# A minibinder against a Kitasatospora bulb-type lectin domain

Our target is the bulb-type lectin domain-containing protein from Kitasatospora.

Target sequence: MNRTTRRITQAVIAGSMAAVSLLTLAGSAAAGSTTELSRGEYLSPPSEVIKRDSSGHMAYSLQMQPDGNLVLYRWENGSRSHACWASGTYWAGDKVFATYQDDGNFVVYLRNGAPKWPAIWASNTVGGAGSNVSINSQGVLYVGLKPITGPC

Starting binder: QALAFDPDGIQTLEELAAAIAGADKADAYRLAERFLEGKSEAELRAIVERIEELVLENADPNSPEGQALLKASYFIKKYLAENYDEFADLFQ

In silico complex, binder last:
Amino acid sequence: MNRTTRRITQAVIAGSMAAVSLLTLAGSAAAGSTTELSRGEYLSPPSEVIKRDSSGHMAYSLQMQPDGNLVLYRWENGSRSHACWASGTYWAGDKVFATYQDDGNFVVYLRNGAPKWPAIWASNTVGGAGSNVSINSQGVLYVGLKPITGPC
Amino acid sequence: QALAFDPDGIQTLEELAAAIAGADKADAYRLAERFLEGKSEAELRAIVERIEELVLENADPNSPEGQALLKASYFIKKYLAENYDEFADLFQ
């Protein structure tokens, strides 16, 4: 699958914007939980990346929230106990999505009607190695092989 | 002759963005309203074009400056789309 024919608008990787937006977003679960987010996939509110502990209980989640914030939570006793990291985009509303791009960057975009949707947060991992956005057993958020946070 | 700081003296998009950065959503909206009031359609269109240019010129949306511009762009466009018929399609 060629990234250049299915991309969502980005400054570095050019592509059609409004004309292809619904079709380019069709390949991923719109709401749900996943343990890994592969390149070309996206999180729309209220989707998440999760990590379970060795007993199978929810330990961490990275949530694309309806307020527009992307937040890494620790879970204890079946509920979220602590917000360990956030993108800070709590003002942006629900027209957001977080996507792991073929170029290695992990980006939150805002669908604000502009011809080119702005990135409102980025991991700044263009050219990075690895194939997934994931959370490790200490609650470290990884974009490919690069840790984005400390332990959660 | 040095003038005292005047919070109502926001004159540039950079000054507006700095004020919006620390504001809650309601105050950010009012700051945009105050900045945009009394301007002609041509001036408002130039402002939208200029804030979009500033956003694109900032390569790091995570910097405090980039976040301020993104937030300011959002509230400027939101205010215009909600309050001016000429701009109703701004989020299309």
């Amino acid at each position: 699958m060629n990234r250049t024919t299915r991309r969502i608008t980005q400054a570095v990787i050019a592509g059609s914007m409004a004309a292809v937006s619904l079709l380019t977003l069709a390949g991923s679960a719109a709401a749900g939980s996943t343990t890994e987010l592969s390149r070309g996939e996206y999180l729309s509110p209220p989707s998440e990346v999760i990590k379970r502990d060795s007993s199978g209980h929810m330990a961490y989640s990275l949530q694309m929230q309806p307020d527009g914030n992307l937040v890494l939570y620790r879970w204890e006793n079946g509920s979220r106990s602590h917000a360990c990291w956030a993108s800070g985009t709590y003002w942006a509303g629900d027209k957001v999505f977080a996507t792991y791009q073929d170029d290695g960057n992990f980006v939150v975009y805002l669908r604000n009607g502009a011809p080119k949707w702005p990135a409102i947060w980025a991991s700044n991992t263009v050219g990075g190695a690895g194939s997934n956005v994931s959370i490790n057993s200490q609650g470290v958020l990884y974009v490919g092989l690069k840790p984005i946070t400390g332990p959660c | 002759q040095a003038l005292a700081f005047d919070p109502d003296g926001i004159q540039t998009l950079e000054e507006l963005a700095a004020a919006i950065a620390g504001a809650d959503k309601a105050d950010a909206y009012r700051l945009a309203e105050r900045f945009l009031e009394g301007k002609s359609e041509a001036e408002l269109r130039a402002i939208v074009e200029r804030i979009e240019e500033l956003v694109l010129e900032n390569a790091d949306p995570n910097s405090p400056e980039g976040q301020a511009l993104l937030k300011a762009s959002y509230f400027i466009k939101k205010y215009l789309a909600e309050n001016y018929d000429e701009f109703a399609d701004l989020f299309q």

Every structure and effect on binding here is computed, and none has been tested experimentally.

## Helix 4 and the target's Trp91

We begin by changing the binder's lysine 71 to methionine. The lysine sits on helix 4, against the target's Trp91. This mutation is predicted to improve binding, and the mutant becomes the running best. The binder shifts, and Met71 rests on the same tryptophan. An uncharged, flexible side chain likely suits that aromatic surface, since it packs without taking a charge out of water.

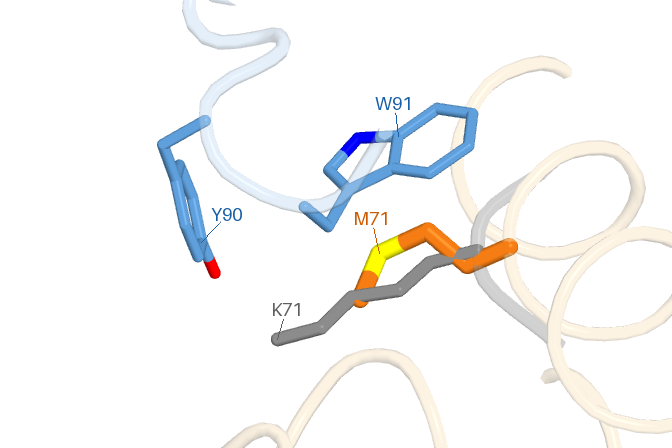
Lysine 71 to methionine, with the old side chain gray, the new one orange, and the target's Tyr90 and Trp91 blue. These views use one predicted model apiece and draw its polar contacts as dashes; the text follows the consensus of the predictions, so the two can differ.

Next we change proline 61 to lysine and leucine 70 to glutamine. The loop proline touches the target's Ala119, Ile120 and Trp121, and the leucine touches its Trp91, Pro118 and Ile120. With these in place, the binder is expected to bind worse. Lys61 keeps only Ala119, while Gln70 loses Pro118 but hydrogen-bonds to the Ile120 backbone. The new bond may not repay the lost nonpolar packing.

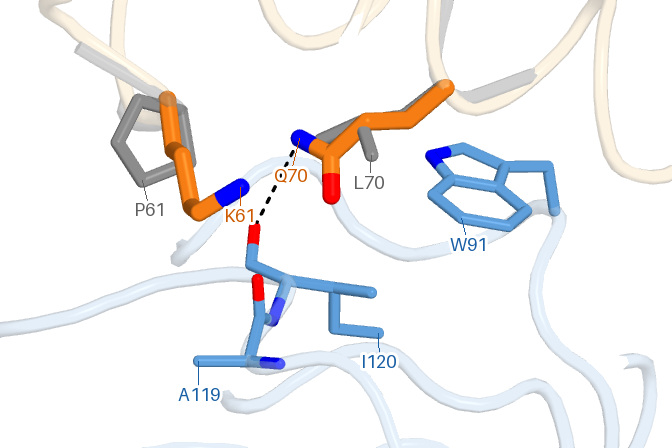
Proline 61 to lysine and leucine 70 to glutamine by target Trp91, Ala119 and Ile120, with the old binder superimposed on the new pose.

Now take leucine 56 to lysine, proline 61 to valine and leucine 70 to histidine. Leu56, on helix 3, grazes the target's Lys116, and the other two share its Ile120. Predicted binding deteriorates versus the running best. Lys56 has no stable partner, Val61 loses target Ala119, and His70 loses target Pro118. Thinner packing is again a likely cause, though we cannot separate the mutations.

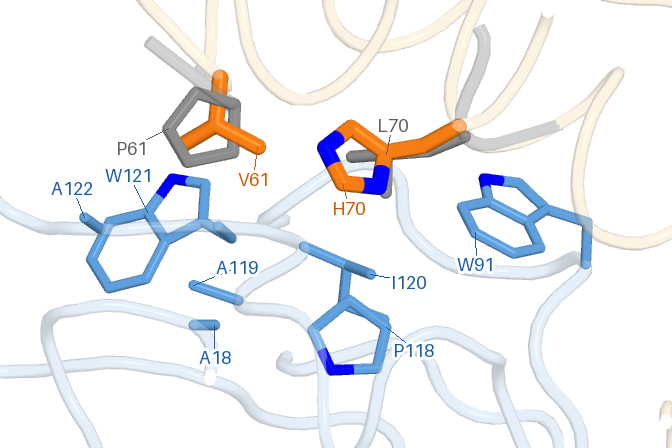
Proline 61 to valine and leucine 70 to histidine, with target Trp91 and Pro118 through Ala122.

We pair leucine 70 to tryptophan with leucine 90 to glutamine. Leu70 lies against the target's Trp91, Pro118 and Ile120, while Leu90 makes a backbone-to-backbone hydrogen bond with its Gly113. Compared with the running best, this mutant shows a large loss of predicted affinity. It cannot be placed reliably on the target, so crowding by the tryptophan is only a guess.

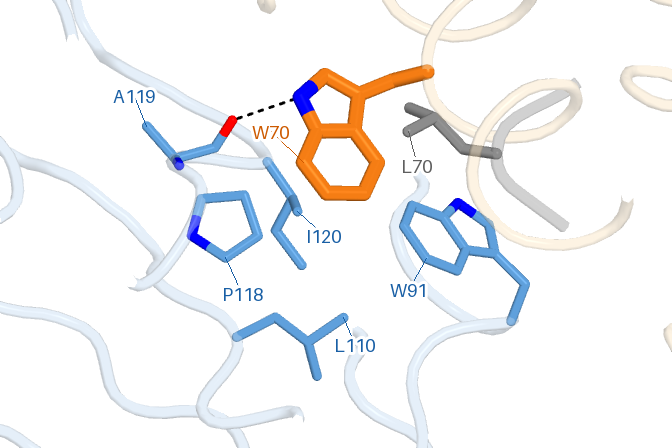
Leucine 70 to tryptophan, with target Trp91, Leu110, Pro118 and Ile120.

What about lysine 77 to valine? This helix 4 lysine only brushes the target's Asn112 and Ala114. The mutation is predicted to impair binding. Val77 still grazes Ala114, but the binder shifts, gaining contacts with target Tyr90 and Leu110 while its Gln67 loses a hydrogen bond to target Trp91. That loss may matter, as may valine's weak preference for helices.

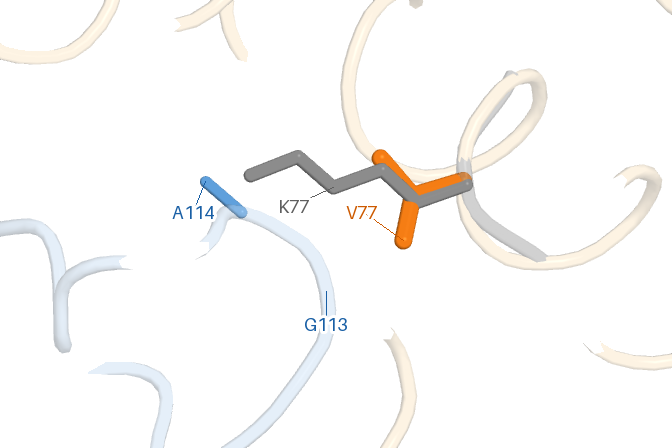
Lysine 77 to valine near target Gly113 and Ala114, with the old binder superimposed on the new pose.

Our next mutant combines leucine 70 to tryptophan, methionine 71 to glutamate and glutamine 92 to alanine. The first two rest on the target's Trp91, and Gln92 skims its Gly113. This binder is expected to bind far worse. It lands in a different pose, with Trp70 against target Tyr42, Phe97 and Arg111, and Glu71 hydrogen-bonded to that tyrosine. Added bulk and charge may be incompatible with the original site.

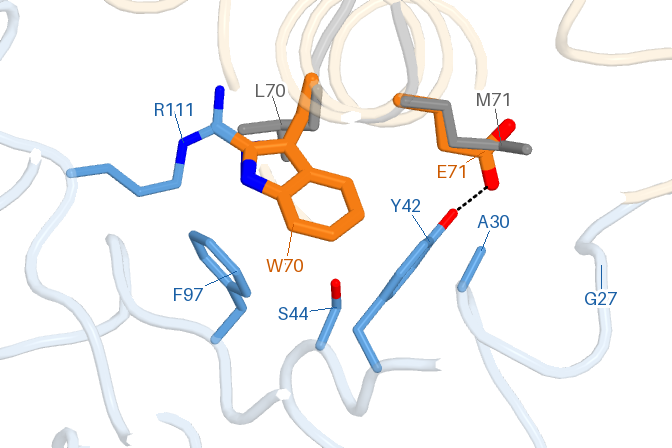
Leucine 70 to tryptophan and methionine 71 to glutamate by target Tyr42, Phe97 and Arg111, with the old binder superimposed on the new pose.

Consider methionine 71 to phenylalanine with aspartate 89 to threonine. Met71 leans on the target's Trp91, and Asp89 lightly touches its Gly113. Modelled binding deteriorates sharply versus the running best. No dependable pose emerges to tell us why, although a rigid ring may not fit where methionine does.

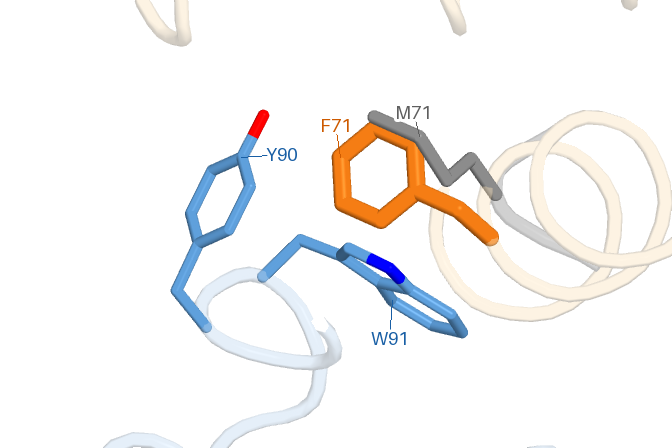
Methionine 71 to phenylalanine by target Tyr90 and Trp91, with the mutant placed in the earlier design's pose.

## The binder's tail and the rim of the interface

In the binder's tail, we change phenylalanine 91 to leucine. The ring lies against the target's Asn112. Compared with the running best, we see essentially no change in predicted affinity, so the running best stands. Leu91 keeps the contact, suggesting that it does not need an aromatic ring.

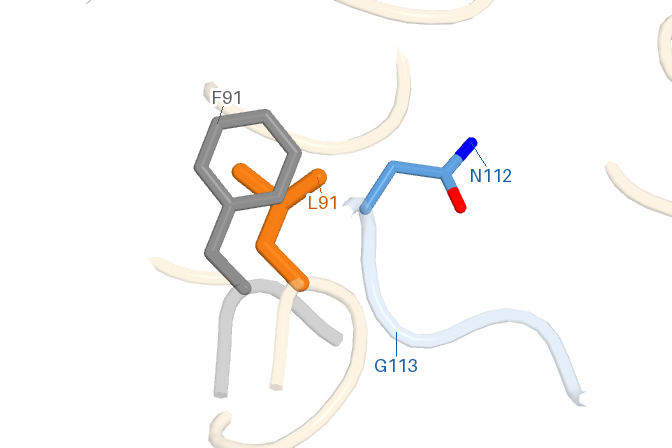
Phenylalanine 91 to leucine, with target Asn112 and Gly113.

Now we combine glutamine 67 to asparagine, leucine 70 to methionine and phenylalanine 91 to proline. Gln67 hydrogen-bonds to the target's Trp91 and Ile120 backbone, Leu70 touches both residues, and Phe91 meets target Asn112. Together these mutations are predicted to impair binding severely. The pose is uncertain. Asparagine may be too short for glutamine's bonds, but either companion could be responsible.

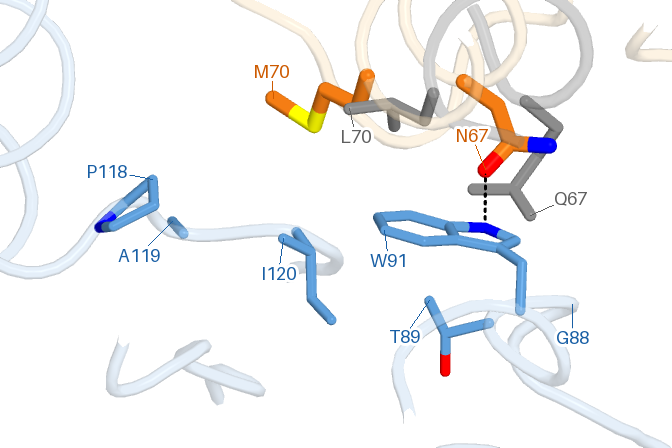
Glutamine 67 to asparagine and leucine 70 to methionine, with target Trp91, Pro118 and Ile120.

Next come alanine 59 to isoleucine and phenylalanine 75 to methionine. Ala59, in a loop, has no lasting target contact, and Phe75, on helix 4, grazes target Trp91. With both in place, the binder is expected to bind worse. Contacts at those positions stay much the same, while helix 3 gains packing against target Lys116 and Pro118. The contacts do not explain this result.

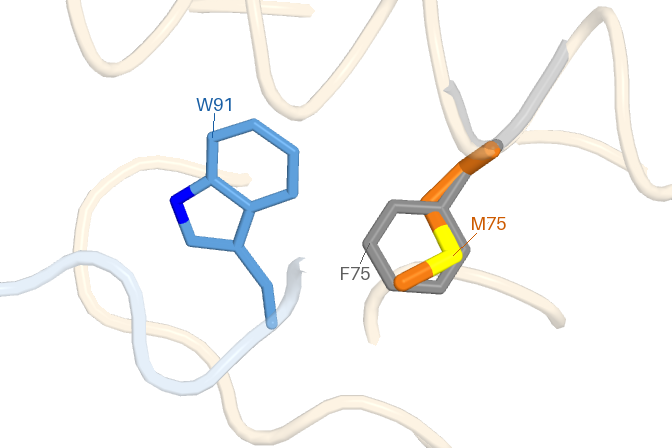
Phenylalanine 75 to methionine beside target Trp91, with the old binder superimposed on the new pose.

Take valine 55 to isoleucine, alanine 59 to proline and phenylalanine 91 to leucine. Val55, on helix 3, brushes the target's Pro118, Ala59 has no regular partner, and Phe91 meets target Asn112. Predicted binding improves over the running best, and we carry all three forward. Neither Ile55 nor Pro59 holds a target contact here, and Leu91 touches only lightly. However, the binder shifts, and the backbones of its Ala23 and Gln92 gain hydrogen bonds to target Tyr90 and Gly113, respectively. Proline may stiffen the loop, but no single mutation can take the credit.

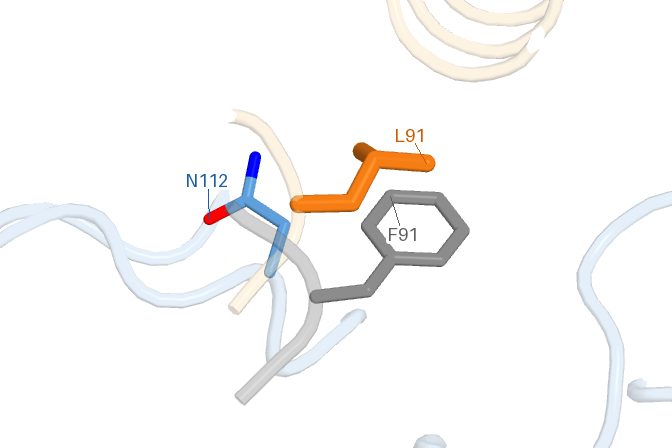
Phenylalanine 91 to leucine, with target Asn112.

We then change aspartate 24 to serine, in a loop, and leucine 44 to phenylalanine, on helix 3. Neither original residue consistently touches the target. Compared with the running best, the mutant shows a gain in predicted affinity, so we keep both. The new residues make no steady contact either, and the binder's Gln92 loses its backbone bond. Any benefit is presumably indirect, perhaps through the binder's own fold.

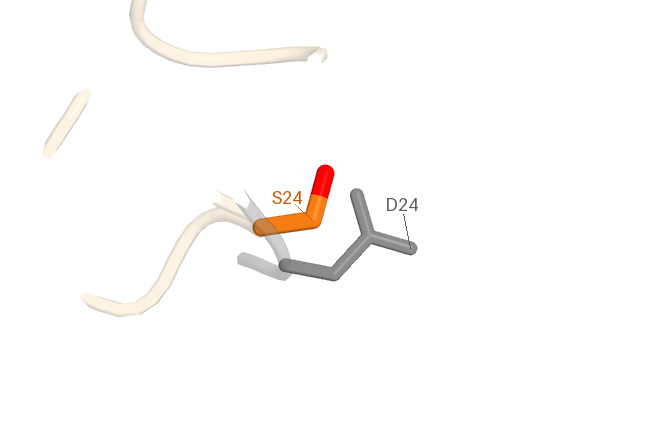
Aspartate 24 to serine, with no target residue near enough to draw.

## Around the target's Tyr90 and Trp91

On this background, we change methionine 71 to lysine. The methionine now lies against both Tyr90 and Trp91 of the target. The mutation is predicted to impair binding greatly. Lys71 still touches Trp91 and hydrogen-bonds to Tyr90, but the binder's Ala23 loses its bond to that tyrosine. This single change supports the idea that the aromatic pair prefers a flexible, nonpolar neighbor.

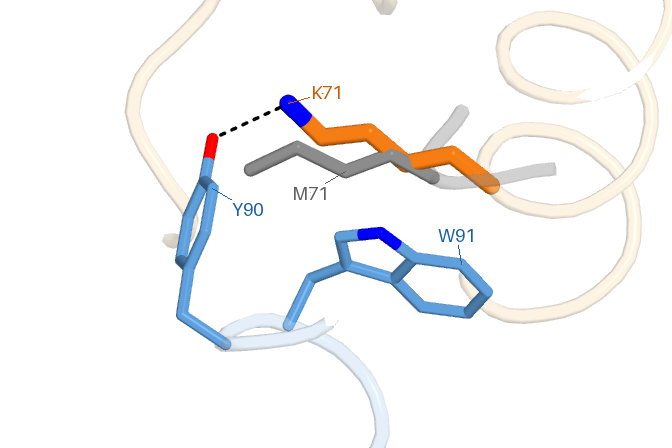
Methionine 71 to lysine, with target Tyr90 and Trp91.

Now we pair methionine 71 to lysine with leucine 90 to phenylalanine. Met71 covers the same aromatic pair, while the binder's Leu90 now has no stable target contact. This binder is expected to bind far worse. Lys71 behaves as before, and Phe90 merely grazes target Asn112. The binder's Ala23 again loses its bond, and its Gln67 lets go of target Trp91. Given the previous mutant, lysine is the likely cause.

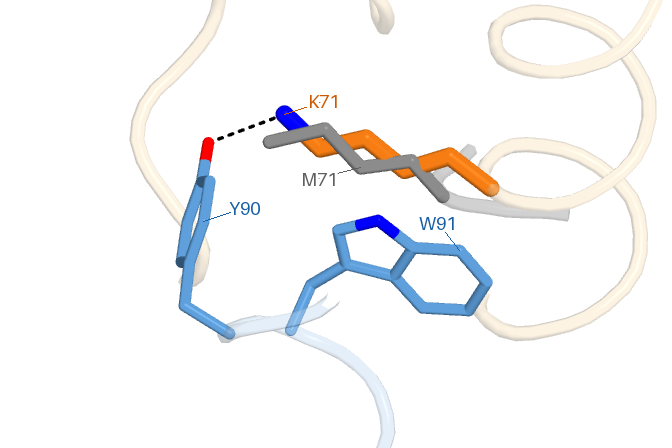
Methionine 71 to lysine in the double mutant, with target Tyr90 and Trp91.

In the loops, we try asparagine 62 to glutamate and leucine 91 to histidine. Asn62 hydrogen-bonds to the target's Ala122 backbone, and Leu91 rests on its Asn112. Computed binding falls steeply versus the running best, and no trustworthy pose is found. A longer, charged side chain might disrupt the backbone bond, though histidine could also contribute.

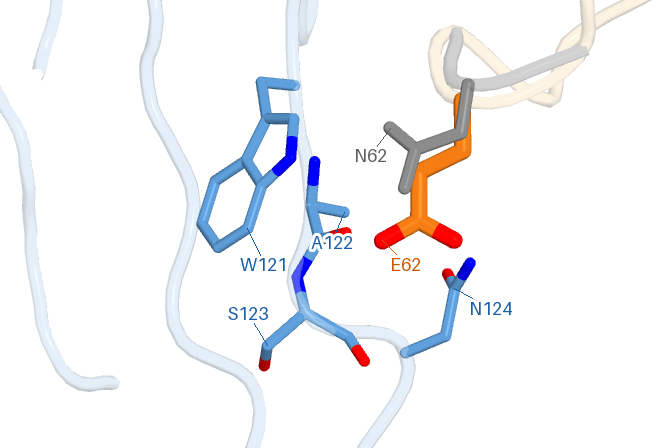
Asparagine 62 to glutamate by target Trp121 through Asn124, with the mutant placed in the earlier design's pose.

Along helix 4, we change tyrosine 74 to phenylalanine, phenylalanine 75 to histidine and lysine 77 to glutamine. Both rings touch the target's Trp91, Tyr74 also reaches its Leu110, and Lys77 skims its Ala114. Against the running best, this mutant shows a loss of predicted affinity. Phe74 trades Leu110 for target Ala92, His75 hardly reaches Trp91, and the binder's Gln67 and Met71 lose some packing. New hydrogen bonds to the target backbone, including one from Gln77 to Ala114, apparently cannot offset the looser fit.

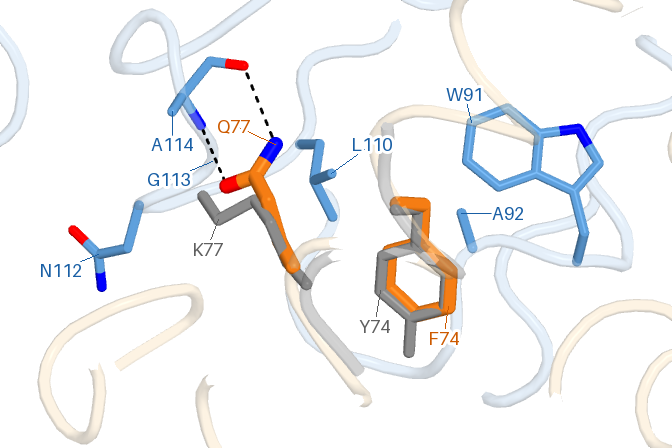
Tyrosine 74 to phenylalanine and lysine 77 to glutamine, with target Trp91, Ala92, Leu110 and Ala114.

Consider lysine 25 to alanine with aspartate 60 to glutamate. Lys25, on helix 2, lies against the target's Trp91, and Asp60 brushes its Asn124. These mutations are predicted to make little difference to binding, and we do not keep them. Neither new residue holds a target contact, and the binder's Gln67 and Met71 again lose some packing. Evidently not every contact around the aromatic pair is essential in the model.

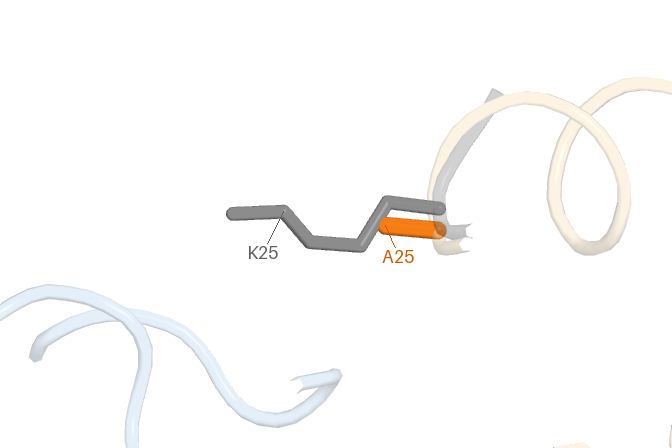
Lysine 25 to alanine, with the old binder superimposed on the new pose and no target residue near enough to draw.

## The whole interface

Our best design carries aspartate 24 to serine, leucine 44 to phenylalanine, valine 55 to isoleucine, alanine 59 to proline, lysine 71 to methionine and phenylalanine 91 to leucine. It is predicted to bind far better than the start, with a confidently modelled interface.

Final sequence: QALAFDPDGIQTLEELAAAIAGASKADAYRLAERFLEGKSEAEFRAIVERIEELILENPDPNSPEGQALLMASYFIKKYLAENYDEFADLLQ

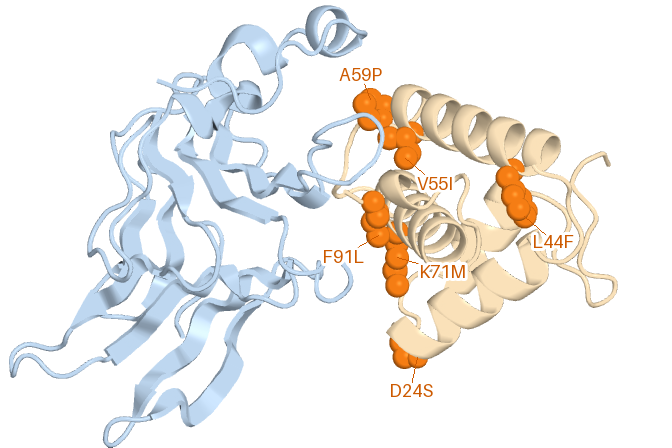
The final complex, with the target pale blue, the binder pale orange, and side chains that differ from the start as orange spheres.

So what does this target want? The predictions favor nonpolar packing around its Trp91, supplied by the binder's Leu70, Met71, Tyr74 and Phe75. The clearest evidence is for methionine over lysine at position 71. They also favor keeping the binder's Pro61 against target Ala119 through Trp121, and its neutral amides Asn62 and Gln67 bonded to the backbone of target Ala122 and Ile120. At binder position 91, leucine and phenylalanine serve about equally.

The predictions argue against charge at binder position 71 and valine at 77. They also discourage replacing Leu70, particularly with tryptophan, or trading packing for extra hydrogen bonds, although those lessons, like the ones at 61, 62, 67, 74 and 75, rest on combined mutations.